The target is ribosomal RNA large subunit methyltransferase H from a Saprospiraceae bacterium.

Target sequence: MAFALWAIGKQKFEYLDQGIEAFSQRIRHYYRFDYQVFQQIKYRSKNLPDQIKSDEWQVIESNLKPQDLLILLDERGKEFTSVGFAEWIEKSLSTHPGKRMVFVIGGAFGFAPEAYARADQRLSLSRMTYSHLLARLIFIEQLYRACTIIRGESYHNE

Starting minibinder: SSFLFNIAVEEIEAYAEDIRGTDNPEIIETMADQIHKVVDFFAPRVNGEEREVLYEYLKKLPQ

This is the structural model for those sequences.
Amino acid sequence: MAFALWAIGKQKFEYLDQGIEAFSQRIRHYYRFDYQVFQQIKYRSKNLPDQIKSDEWQVIESNLKPQDLLILLDERGKEFTSVGFAEWIEKSLSTHPGKRMVFVIGGAFGFAPEAYARADQRLSLSRMTYSHLLARLIFIEQLYRACTIIRGESYHNE
Amino acid sequence: SSFLFNIAVEEIEAYAEDIRGTDNPEIIETMADQIHKVVDFFAPRVNGEEREVLYEYLKKLPQ
């Protein structure tokens, strides 16, 4: 089974990437895991937010496989407890055997309408105020925590 | 914490670079709003000296 976290934005952040790598290695103990950042283009004077979102969606879409489950990290999505998230993942894996679960953090302008039309689910990490960069680390930690709950290991203390 | 502060600065600088790279007011406003959100999130989670650095970024925003 496989998971992916994809983000739209800038890459190569010293402190953030150290944390991400640590949790990515821990997840890979249980499942295949793909972390990618799709490099944000340099914004031009003539760029429009709707076109930026559409261009970003084209990058996401070109990397998706038809069988992928697409989950958008969106503040209006479903919120879960750590246990609830683990249960939801475990059920999704059981219901959709052999599919990759692809979680996406969008850019600063959010997602294009086409992304919402294609998405299989929307997930909220928290109420509102997390940074786009910190969201990468928070999600990866929460995914690792879900892995340990699914496997009955002691990282999560409920 | 130095870790949380360093993440905040990395993100703020990325948005500040976007602001410096354009004269499009919609992009500038969006990036400035993102910087406000980052400062609001990290300021209560860092020490006083670090917090003052974050607030200095807000003073430098356009408008």

All structures and binding effects here are computed estimates that only experiments could confirm.

## Round 1: I7→M

In the binder's first helix, I7 rests against the target's L16 and L134. What does I7→M do? Predicted binding is much stronger, and this design becomes the parent. M7 keeps L16 and trades L134 for the target's Y15 and L137, so a longer, flexible side chain probably fits this hydrophobic patch better.

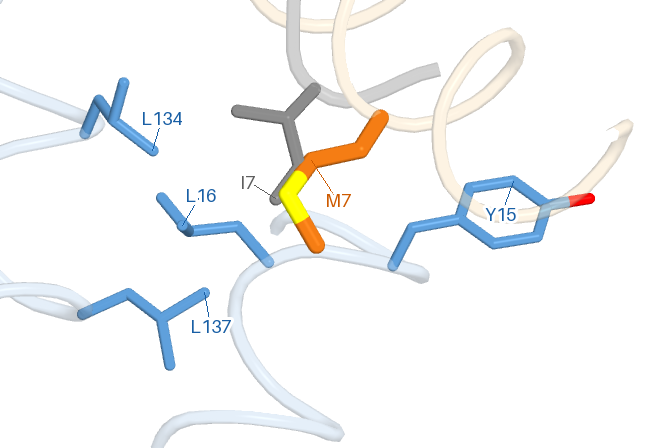
I7→M beside target Y15, L16, L134 and L137, with the old side chain gray, the new one orange and the target's residues blue. Only one of the repeated predictions is pictured each time, with dashes for its possible hydrogen bonds; a bond that most other predictions lack is treated as absent in the text.

## Round 2: T22→R

The binder's loop residue T22 only grazes target R44 and S45. Does T22→R make a difference? The score is essentially unchanged, so the parent stays. R22 hydrogen-bonds to the backbone of target Y43, but the binder's D23 loses its bond to S45, and the two changes may cancel.

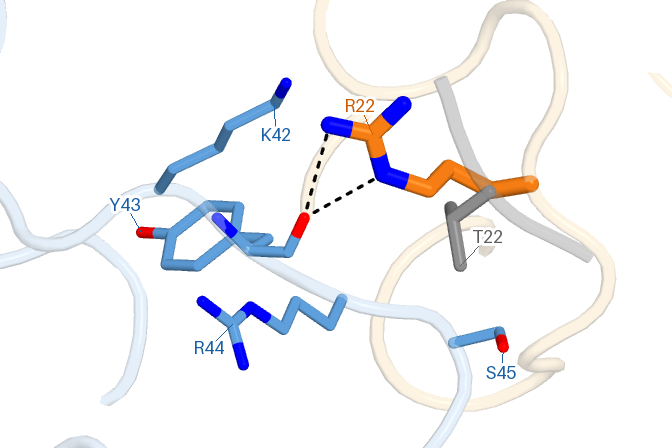
T22→R near target Y43, R44 and S45.

## Round 3: K37→D

On the binder's second helix, K37 lies along target T129, Y130 and S131. What follows from reversing its charge with K37→D? The variant underperforms in silico and is dropped. D37 reaches only T129, which suggests that lysine's length matters, though charge may contribute too.

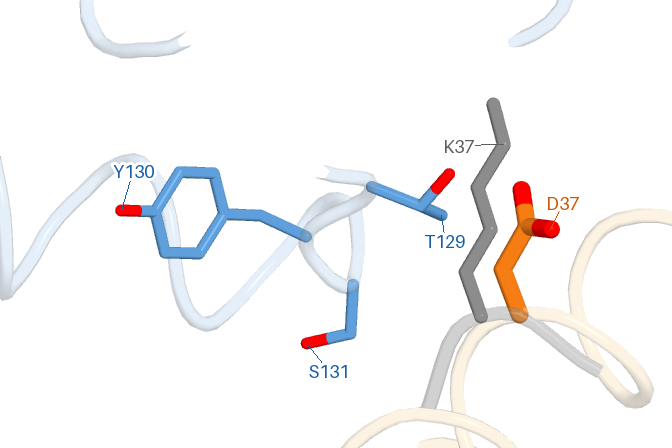
K37→D with target T129, Y130 and S131.

## Round 4: K37→R

And if K37→R keeps the positive charge beside those same target residues? This design is inferior to the parent by the score. R37 gains a salt bridge to target E75 and a hydrogen bond to the Y130 backbone, yet stops packing against Y130. Lysine's fit may be worth more than the added polar bonds.

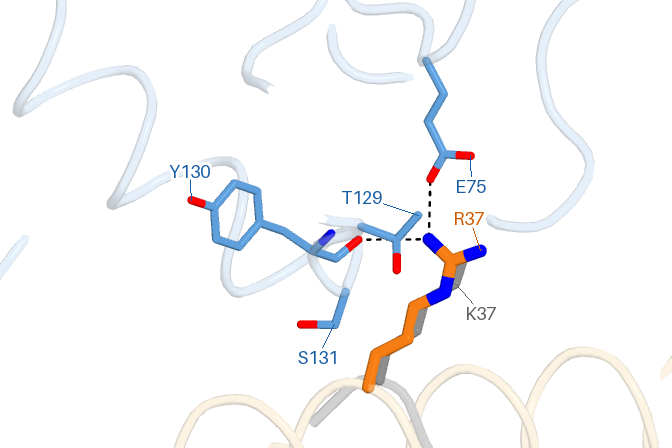
K37→R with target E75, T129, Y130 and S131.

## Round 5: V38→F

V38, next along the binder's helix, makes only marginal contact with target S131. How does the larger ring of V38→F fare? It is computed to be highly unfavorable. F38 does reach S131 and L134, but the binder's E11 loses its hydrogen bond to S131. The rigid ring probably crowds its neighbors.

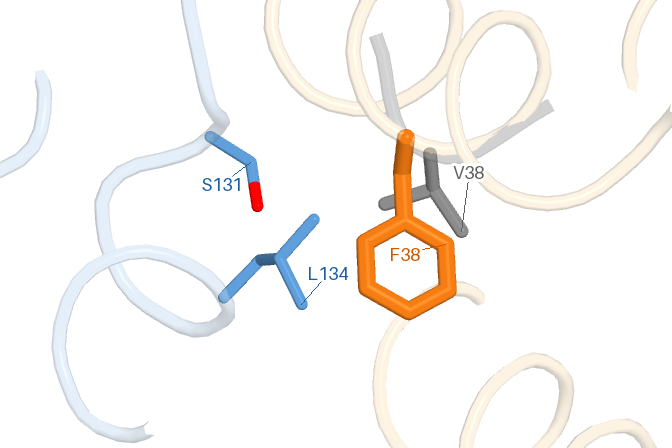
V38→F beside target S131 and L134.

## Round 6: E10→M

In the first helix, the binder's E10 touches target F13 and Y15 and hydrogen-bonds to the backbone of E14, Y15 and L16. What happens with the nonpolar E10→M? Predicted binding is far weaker. M10 retains only F13. The carboxylate likely caps the exposed backbone NH groups where this target helix begins, a job methionine cannot do.

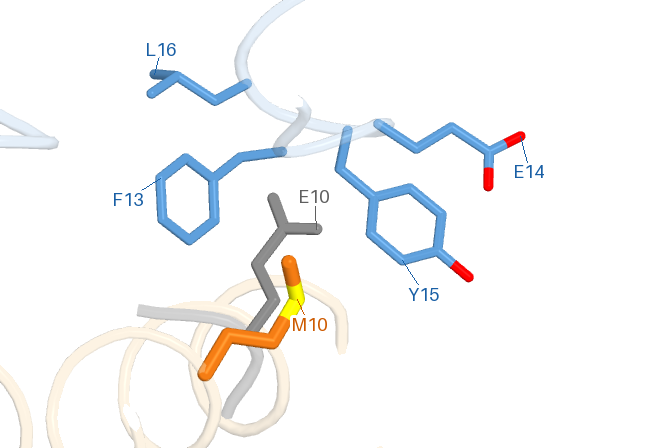
E10→M with target F13, E14, Y15 and L16.

## Round 7: A14→W

The binder's A14, a turn further on, touches target F13 and bonds to K10 through its backbone. What does a much bigger side chain, A14→W, bring? The design is predicted to bind far worse. W14 contacts target K10, F13, Q40 and L133, while the binder's Y15 loses its hold on S131 and L133. Tryptophan seems to make its contacts by displacing better ones.

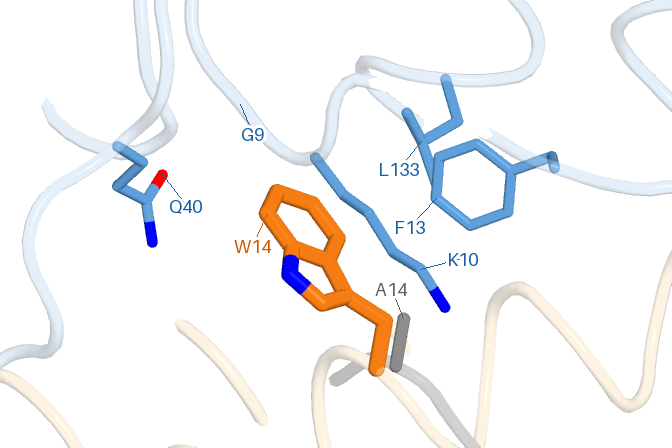
A14→W among target K10, F13, Q40 and L133.

## Round 8: E17→V

Near the end of that helix, the binder's E17 forms a salt bridge with target K10. How does E17→V compare? It is inferior by the score. Short, uncharged V17 hardly reaches K10, and the lost charge pair is the likely cost.

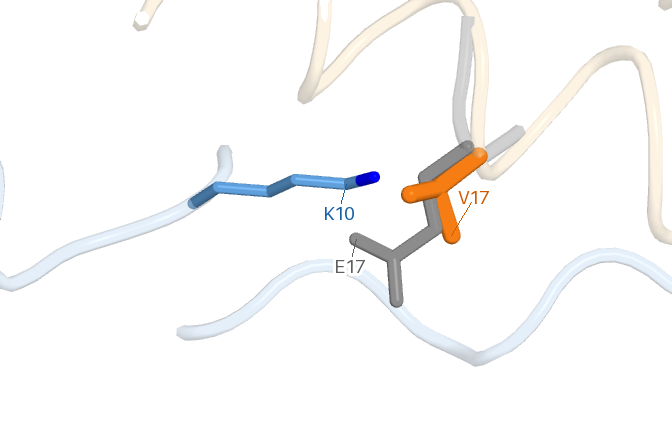
E17→V opposite target K10.

## Round 9: F3→L

At the helix's other end, the binder's F3 sits against target Y15 and Q18. Are two hydrophobic residues interchangeable in F3→L? The variant underperforms by a wide margin in silico. L3 keeps target Y15 but loses Q18, and the binder's M7 loses L137. The broad aromatic face probably helps seat this end of the helix.

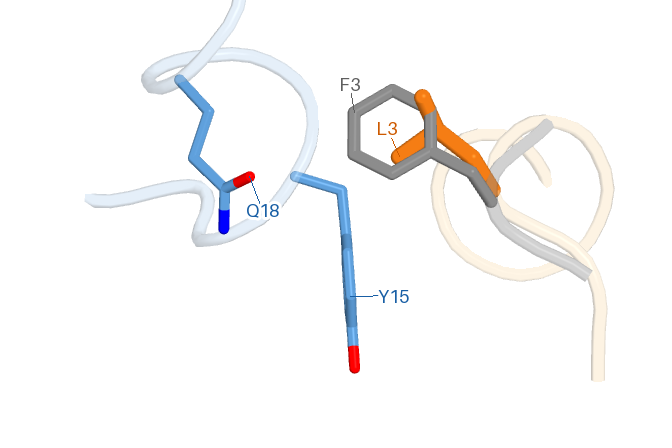
F3→L beside target Y15 and Q18.

## Round 10: F41→L

F41, in the binder's second helix, meets target Y130 and L134. What does the same exchange, F41→L, do here? Predicted binding is much weaker. L41 holds only L134, apparently lacking the reach and flat surface to engage Y130 as well.

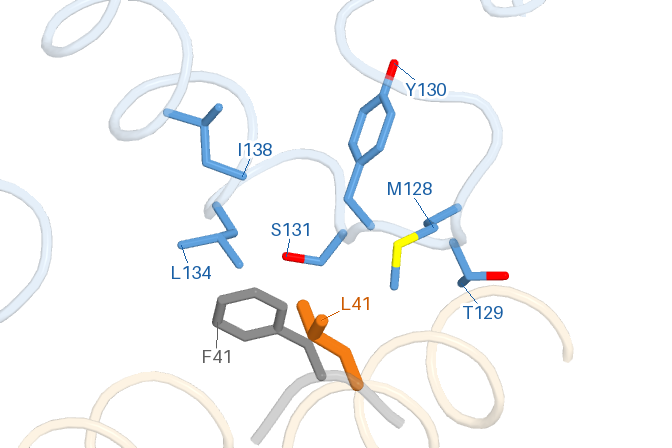
F41→L with target Y130, L134 and I138.

## Round 11: E10→D

Return to the binder's E10 and its bonds to the backbone of target E14, Y15 and L16. What if E10→D keeps the charge on a shorter arm? The substitution is computed to be strongly unfavorable. D10 loses those bonds and merely brushes target F13 and Y15. Taken with methionine, this suggests the site needs both the carboxylate and glutamate's reach.

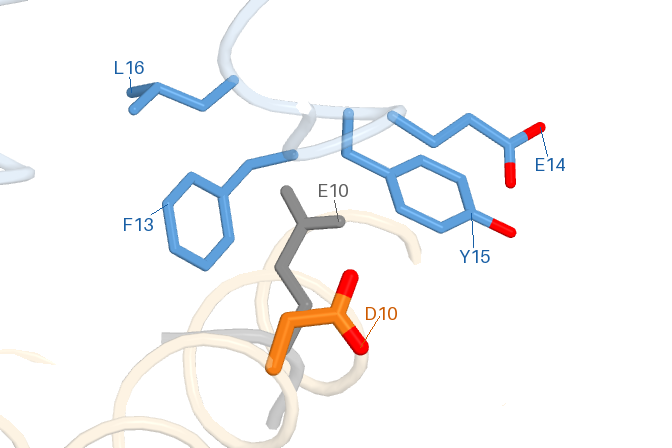
E10→D with target F13, E14, Y15 and L16.

## Round 12: K37→S

The parent's K37 still spans target T129, Y130 and S131. How does a small, neutral residue do in K37→S? It is predicted to bind worse. S37 touches only S131. Like aspartate and arginine, serine gives up the packing against Y130 and the contact between the binder's Y15 and S131, so lysine's particular shape seems to matter.

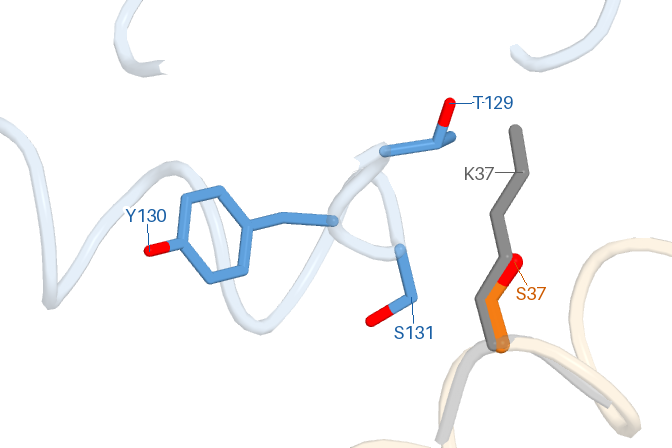
K37→S with target T129, Y130 and S131.

## Round 13: D23→L

In the binder's loop, D23 hydrogen-bonds to target S45. What comes of removing its charge with D23→L? The variant outperforms the parent in silico and replaces it. L23 bonds to S45 through its backbone, and farther away the binder's Y15 gains packing and a hydrogen bond with target H132. Leucine's side chain finds no partner, so the local contacts do not explain the gain.

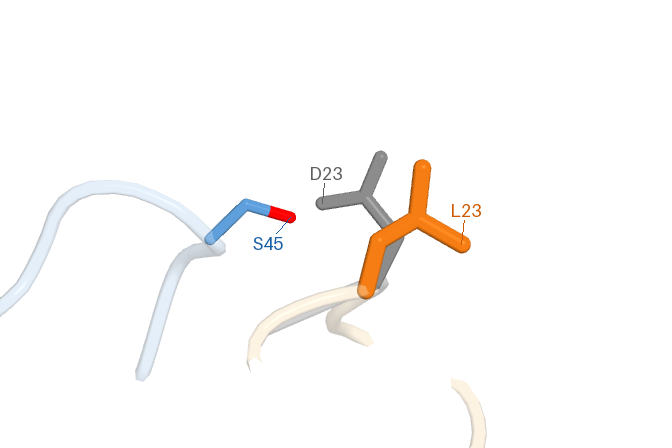
D23→L beside target S45.

## Round 14: E11→L

The binder's E11, in the first helix, hydrogen-bonds to target S131 and lies against L133 and L134. How does E11→L, which cannot make that bond, compare? It is superior by the score and becomes the parent. L11 nestles among target F13, L16, L133 and L134, while the binder's Y15 takes up a hydrogen bond to S131. This greasy pocket probably suits leucine better than a partly buried charge.

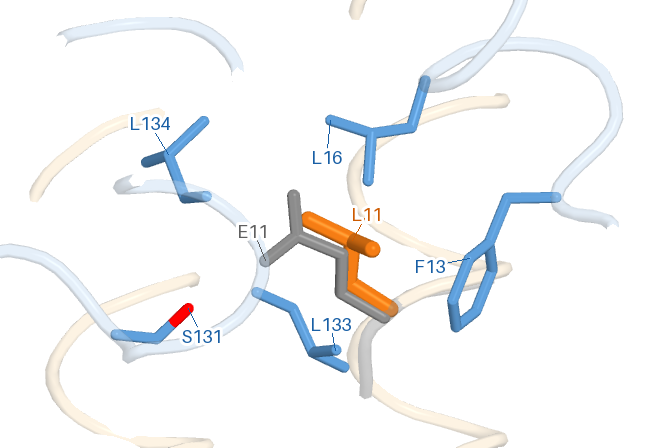
E11→L among target F13, L16, S131, L133 and L134.

## Round 15: I27→K

Early in the second helix, the binder's I27 leans on target Y43 and F109. What does a charge do there, as in I27→K? Predicted binding is weaker, and isoleucine stays. K27 touches both rings, but the binder's D18 loses Y43 and its T22 loses hydrogen bonds to S45. Lysine likely fits this aromatic surface less well and unsettles the adjoining loop.

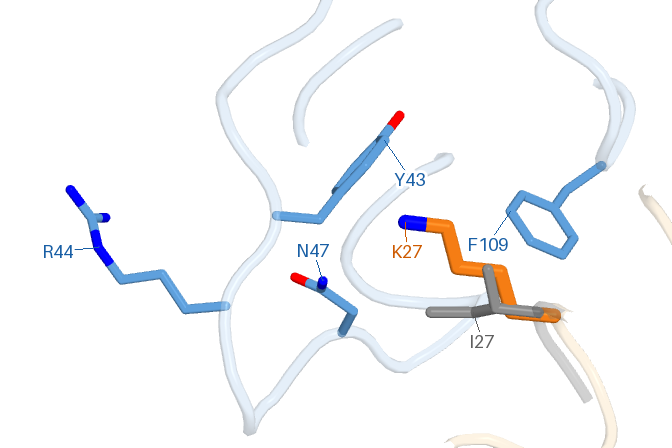
I27→K near target Y43, R44, N47 and F109.

## Round 16: Q34→H

Midway along that helix, the binder's Q34 contacts target A108 and S131 and bonds to the H132 backbone. Does Q34→H change anything? The two designs are about level in silico, and the parent is kept. H34 preserves those contacts, adding a bond to the A108 backbone and packing against H132. Either polar residue seems able to fill the role.

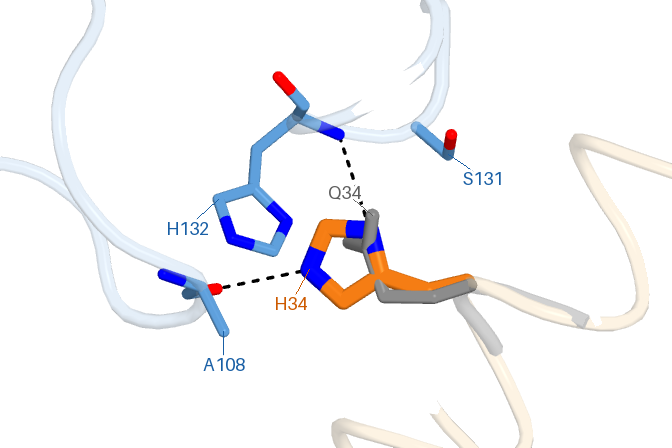
Q34→H with target A108, S131 and H132.

## Round 17: V38→I

The binder's V38 still scarcely meets target S131. What about the modest enlargement V38→I? The substitution is computed to be neutral and is not carried forward. I38 reaches S131 and L134, as phenylalanine did in an earlier parent. There appears to be room for an extra methyl group, but little reward for it.

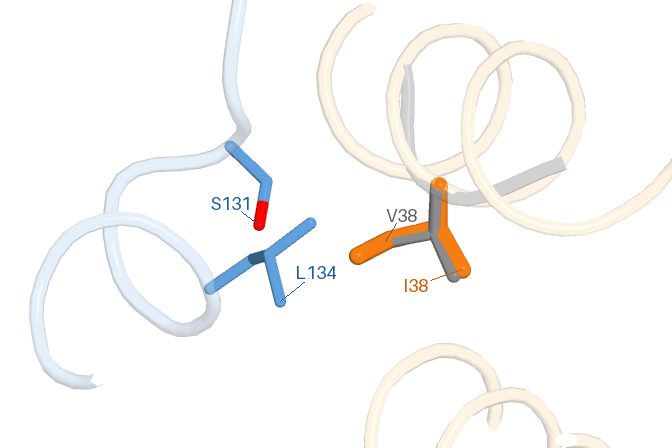
V38→I beside target S131 and L134.

## What this target asks of a binder

The best design carries I7→M, E11→L and D23→L, and is predicted to bind far better than the start, with a confidently modelled interface.

Final sequence: SSFLFNMAVELIEAYAEDIRGTLNPEIIETMADQIHKVVDFFAPRVNGEEREVLYEYLKKLPQ

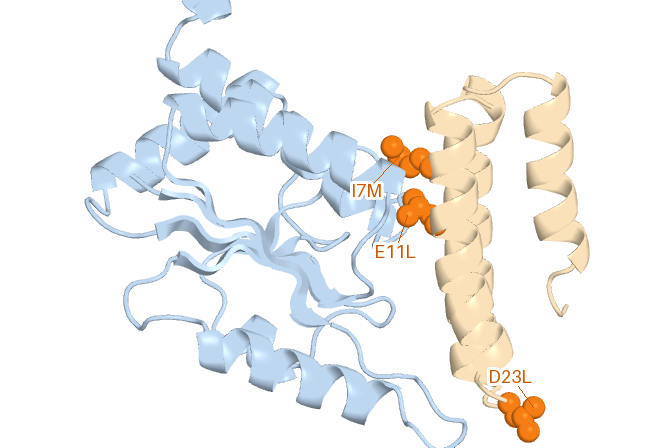
The final complex, with the target pale blue, the binder pale orange and the side chains that differ from the start as orange spheres.

The predictions favor a hydrophobic center: the binder's M7 and L11 against the target patch formed by F13, Y15, L16, L133, L134 and L137. Phenylalanines at binder positions 3 and 41 flank it, and a nonpolar residue at 27 covers target Y43 and F109.

Around that center, they favor polar side chains of the proper reach: glutamate at 10 for the target's E14 to L16 backbone, an acid at 17 for K10, glutamine or histidine at 34 near H132, and lysine at 37 along T129 to S131. Leucine is preferred to aspartate at 23, for unclear reasons. The binder's Y15, never substituted, bonds to target S131, H132 and L133.

They disfavor large rings at binder positions 14 and 38, charge at 11 or 27, and leucine in place of either flanking phenylalanine. Added contacts alone do not make a design better here, especially when they disturb existing ones.